# Mutating an antibody Fv against a Rhodobacterales aryl-sulfate sulfotransferase

Target sequence, from the aryl-sulfate sulfotransferase of Rhodobacterales: MRPRKRSLILNGHNTSVSLEDLFWEELKNIAKEEELSINQLVAKIDESRNFEKSGLATELREFVLKHHLKKK

Starting Fv, with the heavy and light chains each numbered sequentially: VH: QVQLVQSGAEVKKPGASVKVSCKASGYTFTSGKINWMRQAPGQGLEWMGWINTSTGYATYADKFQGRVTFTLDTSISTAYMELSRLRSDDTAVYYCARHLRVSPLSRLFDIWGQGTLVTVSS VL: DVVMTQSPLSLPVTLGQPASISCRSSQSYLSSRRKLQLHWYLQKPGQSPQLLIYEASNRFSGVPDRFSGSGSGTDFTLKISRVEAEDVGVYYCMQEVLFQYTFGQGTKLEIK

Predicted starting complex, target first:
């Protein structure tokens, strides 16, 4: 599965992130579940990440995995 | 009237399990999340996790992962918290609380149950 | 894990005098914007907690204007301009990070 460029608007700025379909689709599902836009969810994750350890795409994948593992 | 009514106090021995119920009334139960907190005697509040009442998905605080389970019975608008392998330091008042979304990014606990005292003693 | 540290833990106050409670997060916020989710609760004696302040500075419905909140980043303050007898109880800050919640250890406000 190949990462694909995903367009985002973070805090008023156009940007993008490269994510595989599986992660991107689950990120959208989480956003819907939380009643957030995809941009709001990504901004929330971006604001909480550890800058010293990873970039945004890595943090988004980690978030998706952790969320899935905590599901019932 | 919007309210959360919890089951009564329980006394348990170490190693047992306890299941606390939280019955909602006065609002659409499946419209949000139920959070669980506890408060040991003379101590502060501790968040245990939440369950999404529409999907049944739950998130647990790391401290309780593997020992706590949240479940639902939506036919009676009730959430449950089960804590297993009880220890004496699990003695606490356990609260359920409803999420309120006050803005796109803010999730708050606006309605709390009355609390359920669980005492764990030998 | 996020740790919320409150000070003082015990706050005896004379009626009519001001009170101030601090809350500090062990995890720094990534931005000075108010996207960080810090809230204040009051637990009156024998009662369940009740919401006072949301998003650091907004009073919840029915909360008197003598209560105010401020702060950003890791440092937040709740102030009561003139303490009344009904203000007795334990004050908790609570922080939300990625849909998880952490309470401070509480500040017990008493009338001396």
């Amino acid at each position: 599965m190949r990462p694909r460029k995903r367009s985002l608007i973070l805090n008023g700025h156009n940007t993008s992130v490269s994510l595989e379909d599986l992660f991107w689709e689950e990120l959208k599902n989480i956003a819907k579940e939380e009643e957030l836009s995809i941009n709001q969810l990504v901004a929330k994750i971006d604001e909480s990440r550890n800058f010293e350890k990873s970039g945004l795409a890595t943090e988004l994948r980690e978030f998706v995995l952790k969320h899935h593992l905590k599901k019932k | 009237q919007v309210q959360l009514v919890q089951s009564g106090a329980e006394v348990k021995k170490p190693g047992a399990s306890v299941k606390v119920s939280c019955k909602a009334s006065g609002y659409t139960f499946t419209s949000g999340k139920i959070n669980w907190m506890r408060q040991a005697p003379g101590q502060g509040l501790e968040w245990m996790g939440w369950i999404n009442t529409s999907t049944g998905y739950a998130t647990y605080a790391d401290k309780f992962q593997g020992r706590v389970t949240f479940t639902l019975d939506t036919s009676i608008s009730t959430a449950y918290m089960e804590l297993s392998r009880l220890r004496s330091d699990d003695t606490a008042v356990y609260y359920c609380a409803r999420h309120l979304r006050v803005s796109p990014l803010s999730r708050l606990f606006d309605i709390w149950g009355q609390g359920t005292l669980v005492t764990v003693s030998s | 894990d996020v740790v919320m540290t409150q000070s003082p833990l015990s706050l005896p106050v004379t009626l009519g005098q001001p009170a101030s409670i601090s809350c500090r997060s062990s995890q720094s916020y990534l931005s000075s914007r108010r996207k960080l989710q810090l809230h204040w609760y009051l637990q009156k004696p024998g009662q369940s907690p009740q919401l006072l302040i949301y998003e650091a500075s907004n009073r919840f419905s029915g909360v008197p204007d003598r209560f105010s909140g401020s702060g950003s980043g890791t440092d937040f303050t709740l102030k009561i301009s003139r303490v009344e007898a009904e203000d007795v109880g334990v004050y908790y800050c609570m922080q939300e990070v990625l849909f998880q919640y952490t309470f401070g250890q509480g500040t017990k406000l008493e009338i001396k």

All structures and binding outcomes described here were computed, not measured.

## Heavy G56->W/T59->Q

The first candidate enlarged heavy G56 and T59, which grazed target K72 and K70, respectively. With both mutations in place, predicted binding was about the same as for the starting design, which remained the baseline. Heavy Q59 rested against target K70, but heavy W56 found no lasting partner.

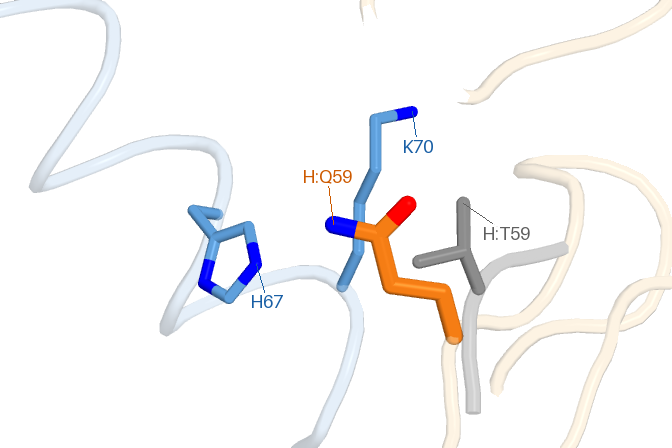
Heavy T59->Q near target H67 and K70, with the old side chain in gray, the new one in orange and target residues in blue. Each close-up shows one of several predicted models, with close polar atoms joined by dashes; only those that persist from model to model count as bonds in the text.

## Light Q37->E/L98->Y

Light Q37 only brushed target K44, whereas light L98 nestled among target K44, I45, S48 and F63. This candidate's predicted binding was far weaker than the baseline's, and it was dropped. No reliable pose emerged. Tyrosine may have been too bulky for the leucine's site, although the glutamate could also have contributed.

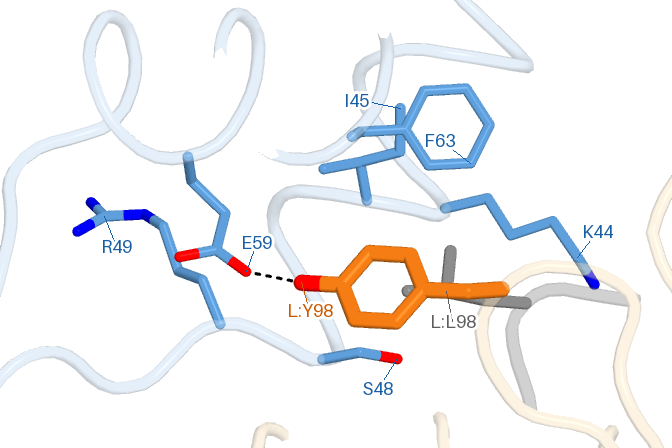
Light L98->Y among target K44, I45, S48, R49, E59 and F63.

## Heavy T59->E

This mutation put an acid where heavy T59 grazed target K70. Predicted binding stayed about where it was, and the baseline was retained. Despite their opposite charges, heavy E59 and target K70 hardly met and formed no salt bridge.

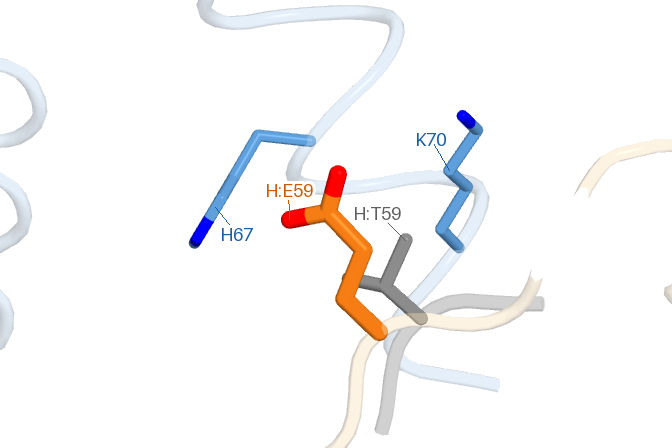
Heavy T59->E near target H67 and K70.

## Light S32->R/R33->N

In CDR-L1, light S32 had no stable target contact, and light R33 skimmed target N11 and E47. The prediction was an improvement on the baseline, and both mutations were carried forward.

Light R32 lay against target D46, E47 and F51, forming a salt bridge with D46 and a backbone hydrogen bond with E47. The backbone of light N33 also bonded to target E47, and light Y29 to the backbone of target S48. Moving the arginine one position probably brought it within reach of this acidic patch. That apparently outweighed its proximity to positive target R49 and the loss of a salt bridge between heavy R101 and target E35.

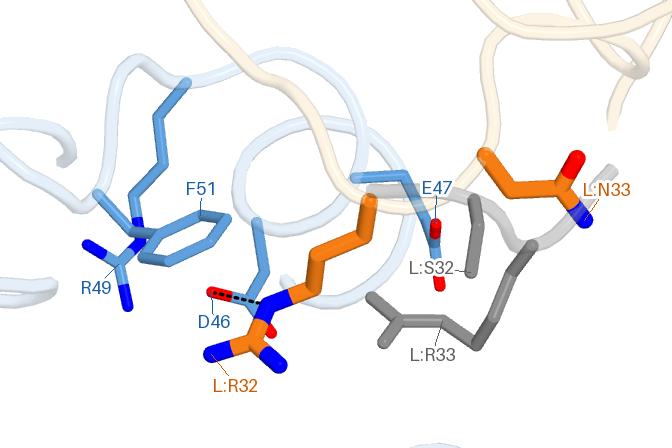
Light S32->R/R33->N with target D46, E47, R49 and F51, the old binder superimposed on the new pose.

## Heavy L105->F/light L98->K

Heavy L105, in CDR-H3, leaned on target Q40 and hydrogen-bonded through its backbone to target K44. Light L98 sat against target K44, I45, S48 and F63. With these two replaced, modelled binding was far weaker than for the baseline, and the pair was discarded. The pose was uncertain. A lysine between hydrophobic residues and target K44 would plausibly be costly, but its effect was not separated from the phenylalanine's.

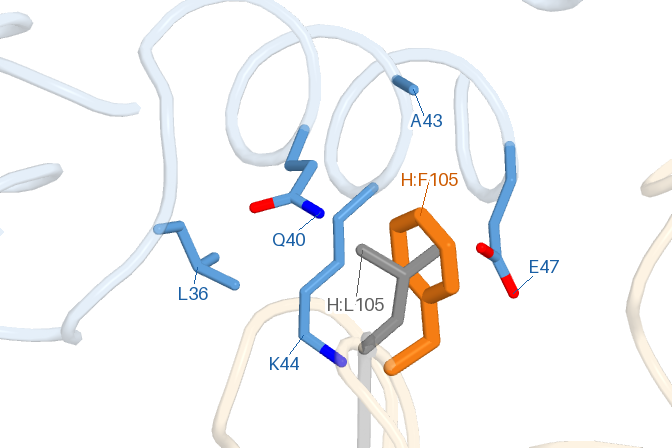
Heavy L105->F near target L36, Q40, A43, K44 and E47.

## Light Y29->H/N33->Y

Light Y29 hydrogen-bonded to the backbone of target S48 and lay against target R49 and N50, while the backbone of light N33 bonded to target E47. The candidate's computed binding was weaker than that of the baseline, which was kept.

Light H29 bonded to the backbone of target E47 instead, and light Y33 scarcely reached that residue. Light R32 also lost its salt bridge with target D46, suggesting that the pair had disturbed the loop's fit.

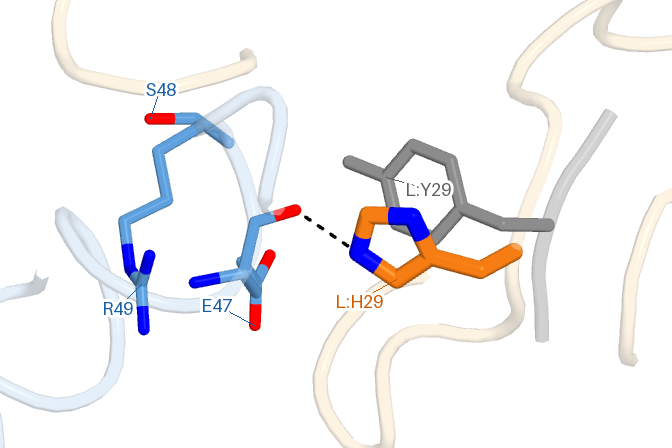
Light Y29->H with target E47, S48 and R49, the old binder superimposed on the new pose.

## Heavy H99->E

Heavy H99, at the base of CDR-H3, made no consistent contact with the target. When it became glutamate, predicted binding got much better, and this candidate became the baseline.

Heavy E99 had no steady target partner either, so direct contacts did not explain the gain. Further along the loop, heavy P104 settled against target Q40, and heavy L105 moved from there to target A43 and K44. The glutamate may have acted indirectly, by changing the shape of this arginine-rich loop.

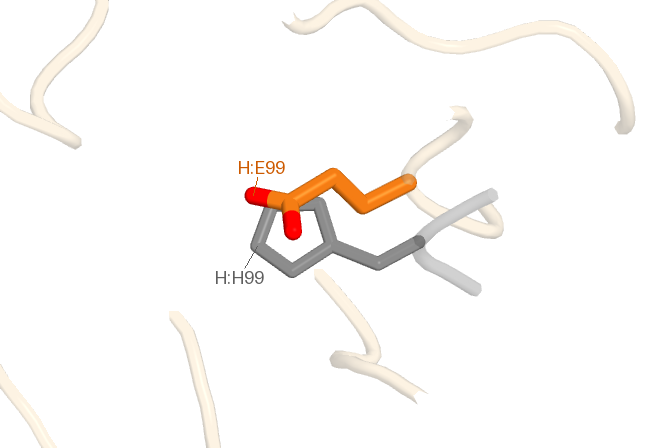
Heavy H99->E, with no target residue near enough to draw.

## Heavy R101->M

In the updated baseline, heavy R101 of CDR-H3 again formed a salt bridge with target E35. Methionine registered as a predicted improvement and joined the baseline. Heavy M101 rested on target L36. A flexible nonpolar side chain against leucine may have been worth more than the charge pair, since salt bridges must compete with water.

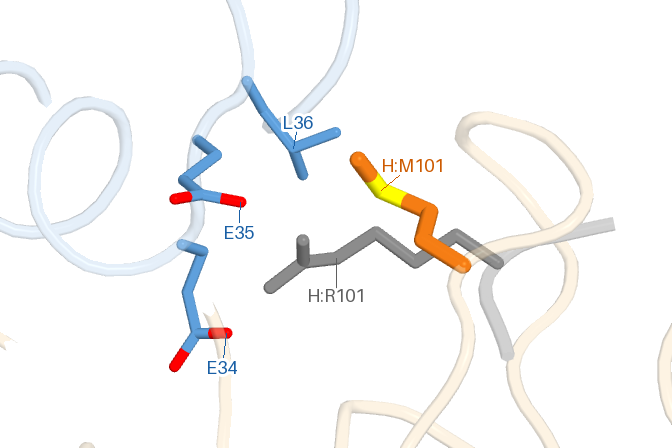
Heavy R101->M beside target E34, E35 and L36.

## Heavy V102->T

The neighbouring heavy V102 had no lasting target contact. With threonine in its place, expected binding was about the same as for the baseline, so valine stayed. The similarly shaped threonine found no partner either, which probably explained the tolerance.

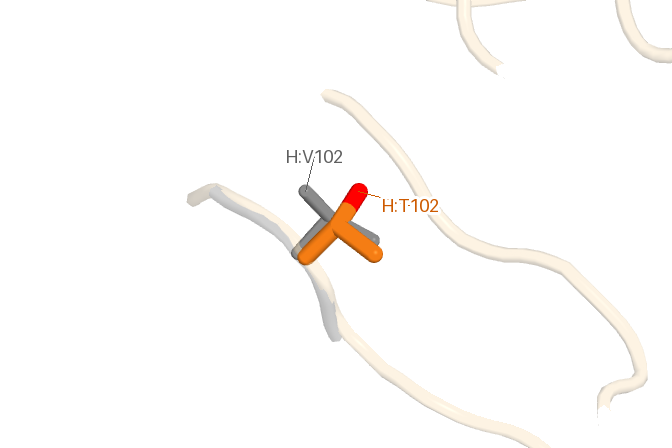
Heavy V102->T, with no target residue within drawing range.

## Heavy S106->R/light F99->L

Heavy S106 grazed target K44, while light F99, in CDR-L3, pressed against target E34, L36, L41, K44 and F63. This candidate was predicted to bind far more weakly than the baseline and was set aside.

Light L99 reached only target E34 and K44, losing the hydrophobic partners. Heavy R106 formed a salt bridge with target E47 but approached the like charge of target K44. Either change could have hurt.

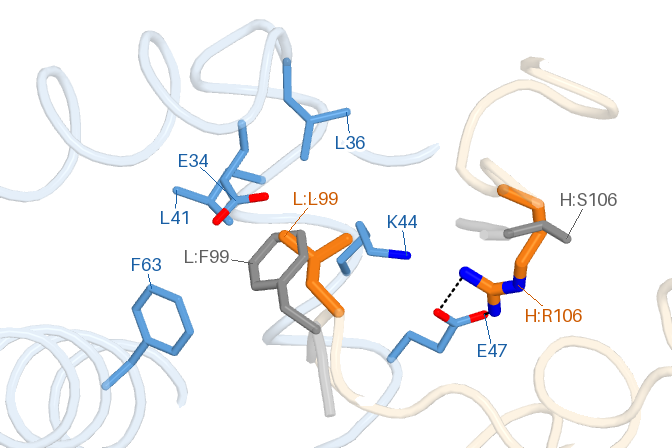
Light F99->L and heavy S106->R with target E34, L36, L41, K44, E47 and F63.

## Light R34->A

Light R34, in CDR-L1, made only glancing contact with target E47. When it was trimmed to alanine, computed binding held roughly steady, and the baseline stood. Light A34 had no stable target contact, suggesting that the arginine had added little.

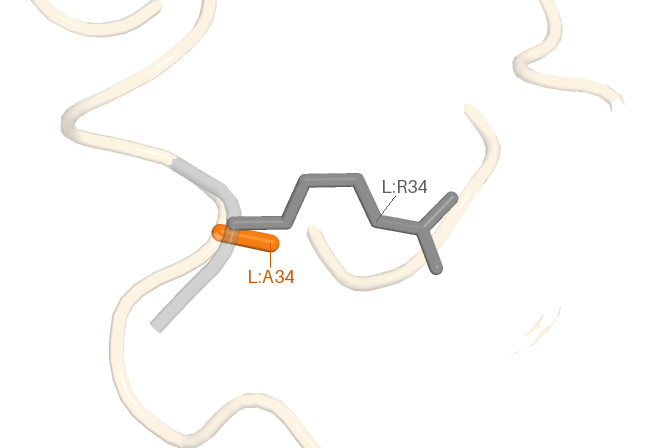
Light R34->A, with no target residue close enough to show.

## Light E96->D

Light E96, in CDR-L3, formed a salt bridge with target K44. Shortening it to aspartate gave a large predicted regression from the baseline, so glutamate was retained. The salt bridge survived, leaving the drop unexplained by the contacts. The shorter side chain may have held the lysine in a less favorable geometry.

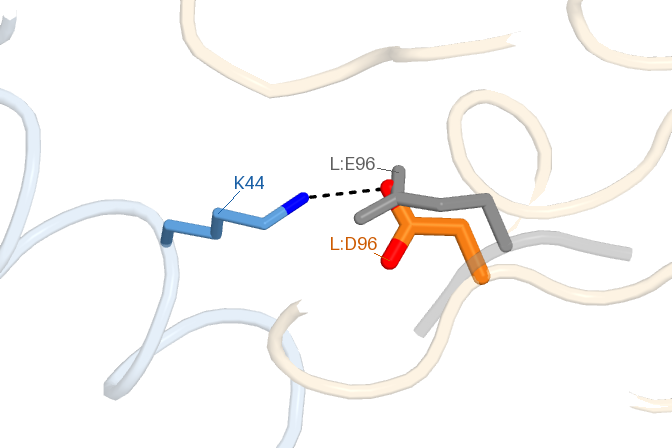
Light E96->D beside target K44.

## Light S31->H/F99->H

Light S31 touched and hydrogen-bonded to target E47, and light F99 covered the patch around target L36, L41 and F63. With histidine at both positions, predicted binding was far weaker than for the baseline, and neither was kept. No dependable pose was obtained. A polar ring may have suited the hydrophobic patch poorly, though replacing the serine could also have mattered.

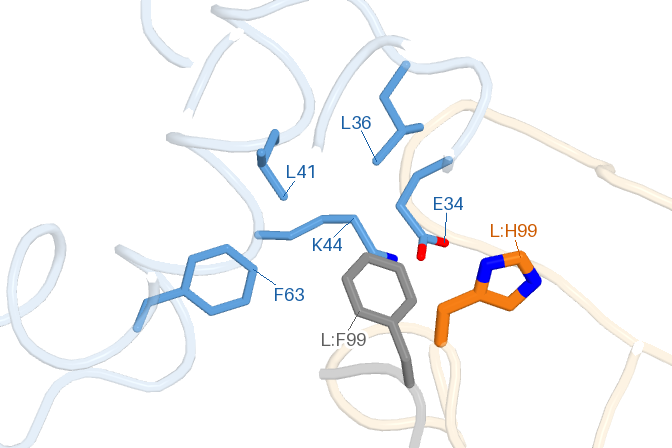
Light F99->H among target E34, L36, L41, K44 and F63.

## Light F99->L

This candidate changed only light F99, the partner of target E34, L36, L41, K44 and F63. Its modelled binding was far weaker than the baseline's, and it was rejected. The complex could not be placed with confidence. Leucine thus sufficed for a large loss without heavy S106->R, suggesting that the site needed the ring's size and flat surface as well as its hydrophobicity.

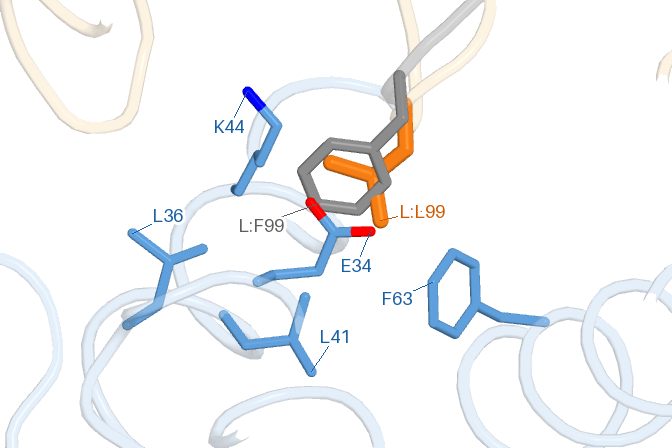
Light F99->L among target E34, L36, L41, K44 and F63.

## Light L98->N

Light L98 fitted against target K44, I45, S48 and F63. On switching to asparagine, predicted binding got much worse, and the baseline was unchanged. Light N98 merely brushed target S48, and heavy A58 and Y60 lost their hold on target K72. Asparagine is close to leucine in size, so the loss of nonpolar surface was the likely cause.

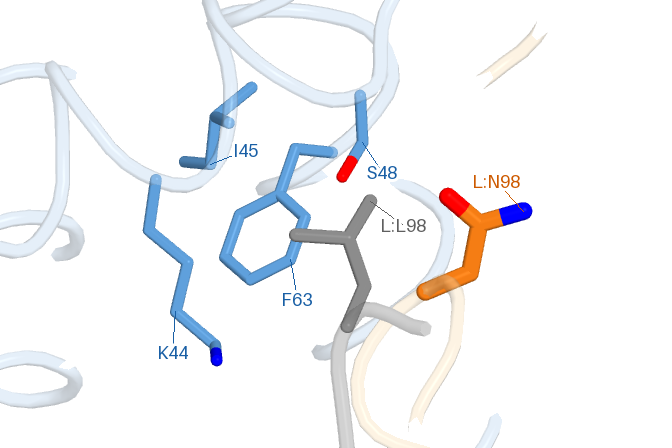
Light L98->N with target K44, I45, S48 and F63.

## Heavy A58->Q/light F99->D

Heavy A58, in CDR-H2, shared a backbone hydrogen bond with target K72, while light F99 occupied the hydrophobic patch. The computed result was a steep regression from the baseline, and the pair was dropped.

The pose shifted. Light D99 formed a salt bridge with target K44, heavy Q58 had no steady contact, and heavy D62 lost its salt bridge with target K70. The new charge pair probably could not replace the aromatic packing, although the two mutations were not tested separately.

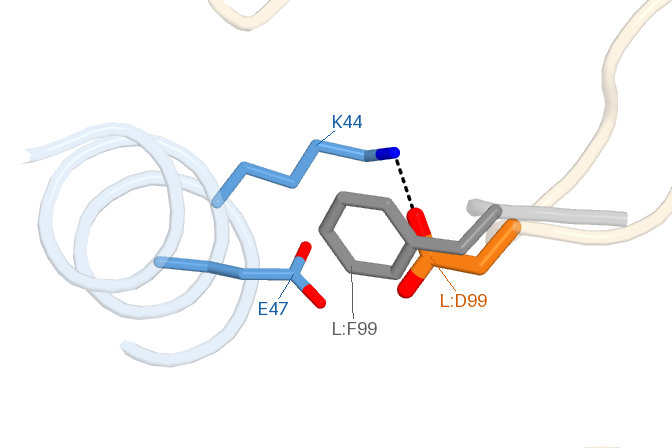
Light F99->D with target K44 and E47, the old binder superimposed on the new pose.

## Heavy S31->Y/light R32->E

Heavy S31, in CDR-H1, skimmed target E35, and light R32 formed salt bridges with target D46 and E47 while resting on target F51. With both mutations in place, predicted binding was weaker than for the baseline, which was retained.

Heavy Y31 still only skimmed target E35. Light E32 had no stable target contact, and light N33 lost its backbone bond to target E47. Repulsion between the new glutamate and the acidic patch seemed the likelier cause.

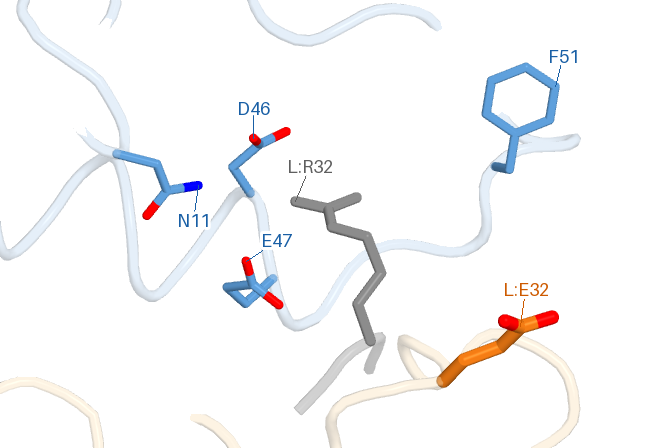
Light R32->E near target N11, D46, E47 and F51.

## Heavy H99->E/R101->M with light S32->R/R33->N

The best design carried these four mutations and was predicted to bind far better than the starting Fv, with a confidently modelled interface.

Its sequence: VH: QVQLVQSGAEVKKPGASVKVSCKASGYTFTSGKINWMRQAPGQGLEWMGWINTSTGYATYADKFQGRVTFTLDTSISTAYMELSRLRSDDTAVYYCARELMVSPLSRLFDIWGQGTLVTVSS VL: DVVMTQSPLSLPVTLGQPASISCRSSQSYLSRNRKLQLHWYLQKPGQSPQLLIYEASNRFSGVPDRFSGSGSGTDFTLKISRVEAEDVGVYYCMQEVLFQYTFGQGTKLEIK

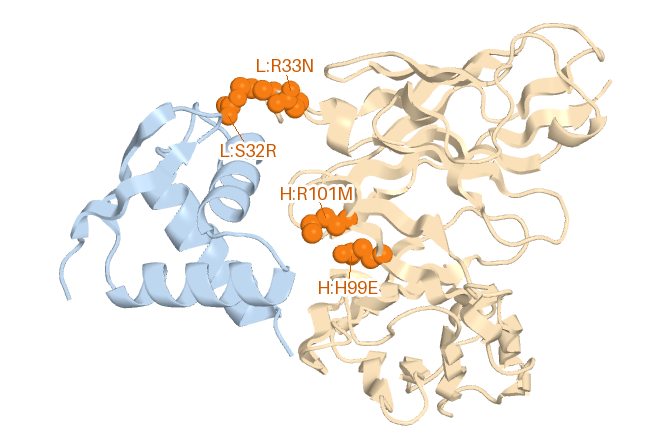
The whole final complex, with the target in pale blue, the binder in pale orange and side chains that differ from the start as orange spheres.

## What the predictions favored

The predictions favored a hydrophobic core in CDR-L3: light L98 against target I45 and F63, and aromatic light F99 against target L36, L41 and F63. Beside them, light E96 paired with target K44, a role in which glutamate was strongly preferred to aspartate.

Around that core, they favored positive light R32 together with polar light N33 at target D46 and E47, and nonpolar heavy M101 against target L36. Acidic heavy E99 was also favored, possibly for its effect on CDR-H3.

The changes to avoid were polar replacements for light L98, smaller or polar replacements for light F99, a shorter acid at light E96, and probably a negative charge facing target D46 and E47. Mutations at the peripheral heavy G56, T59 and V102 and light R34 made little predicted difference.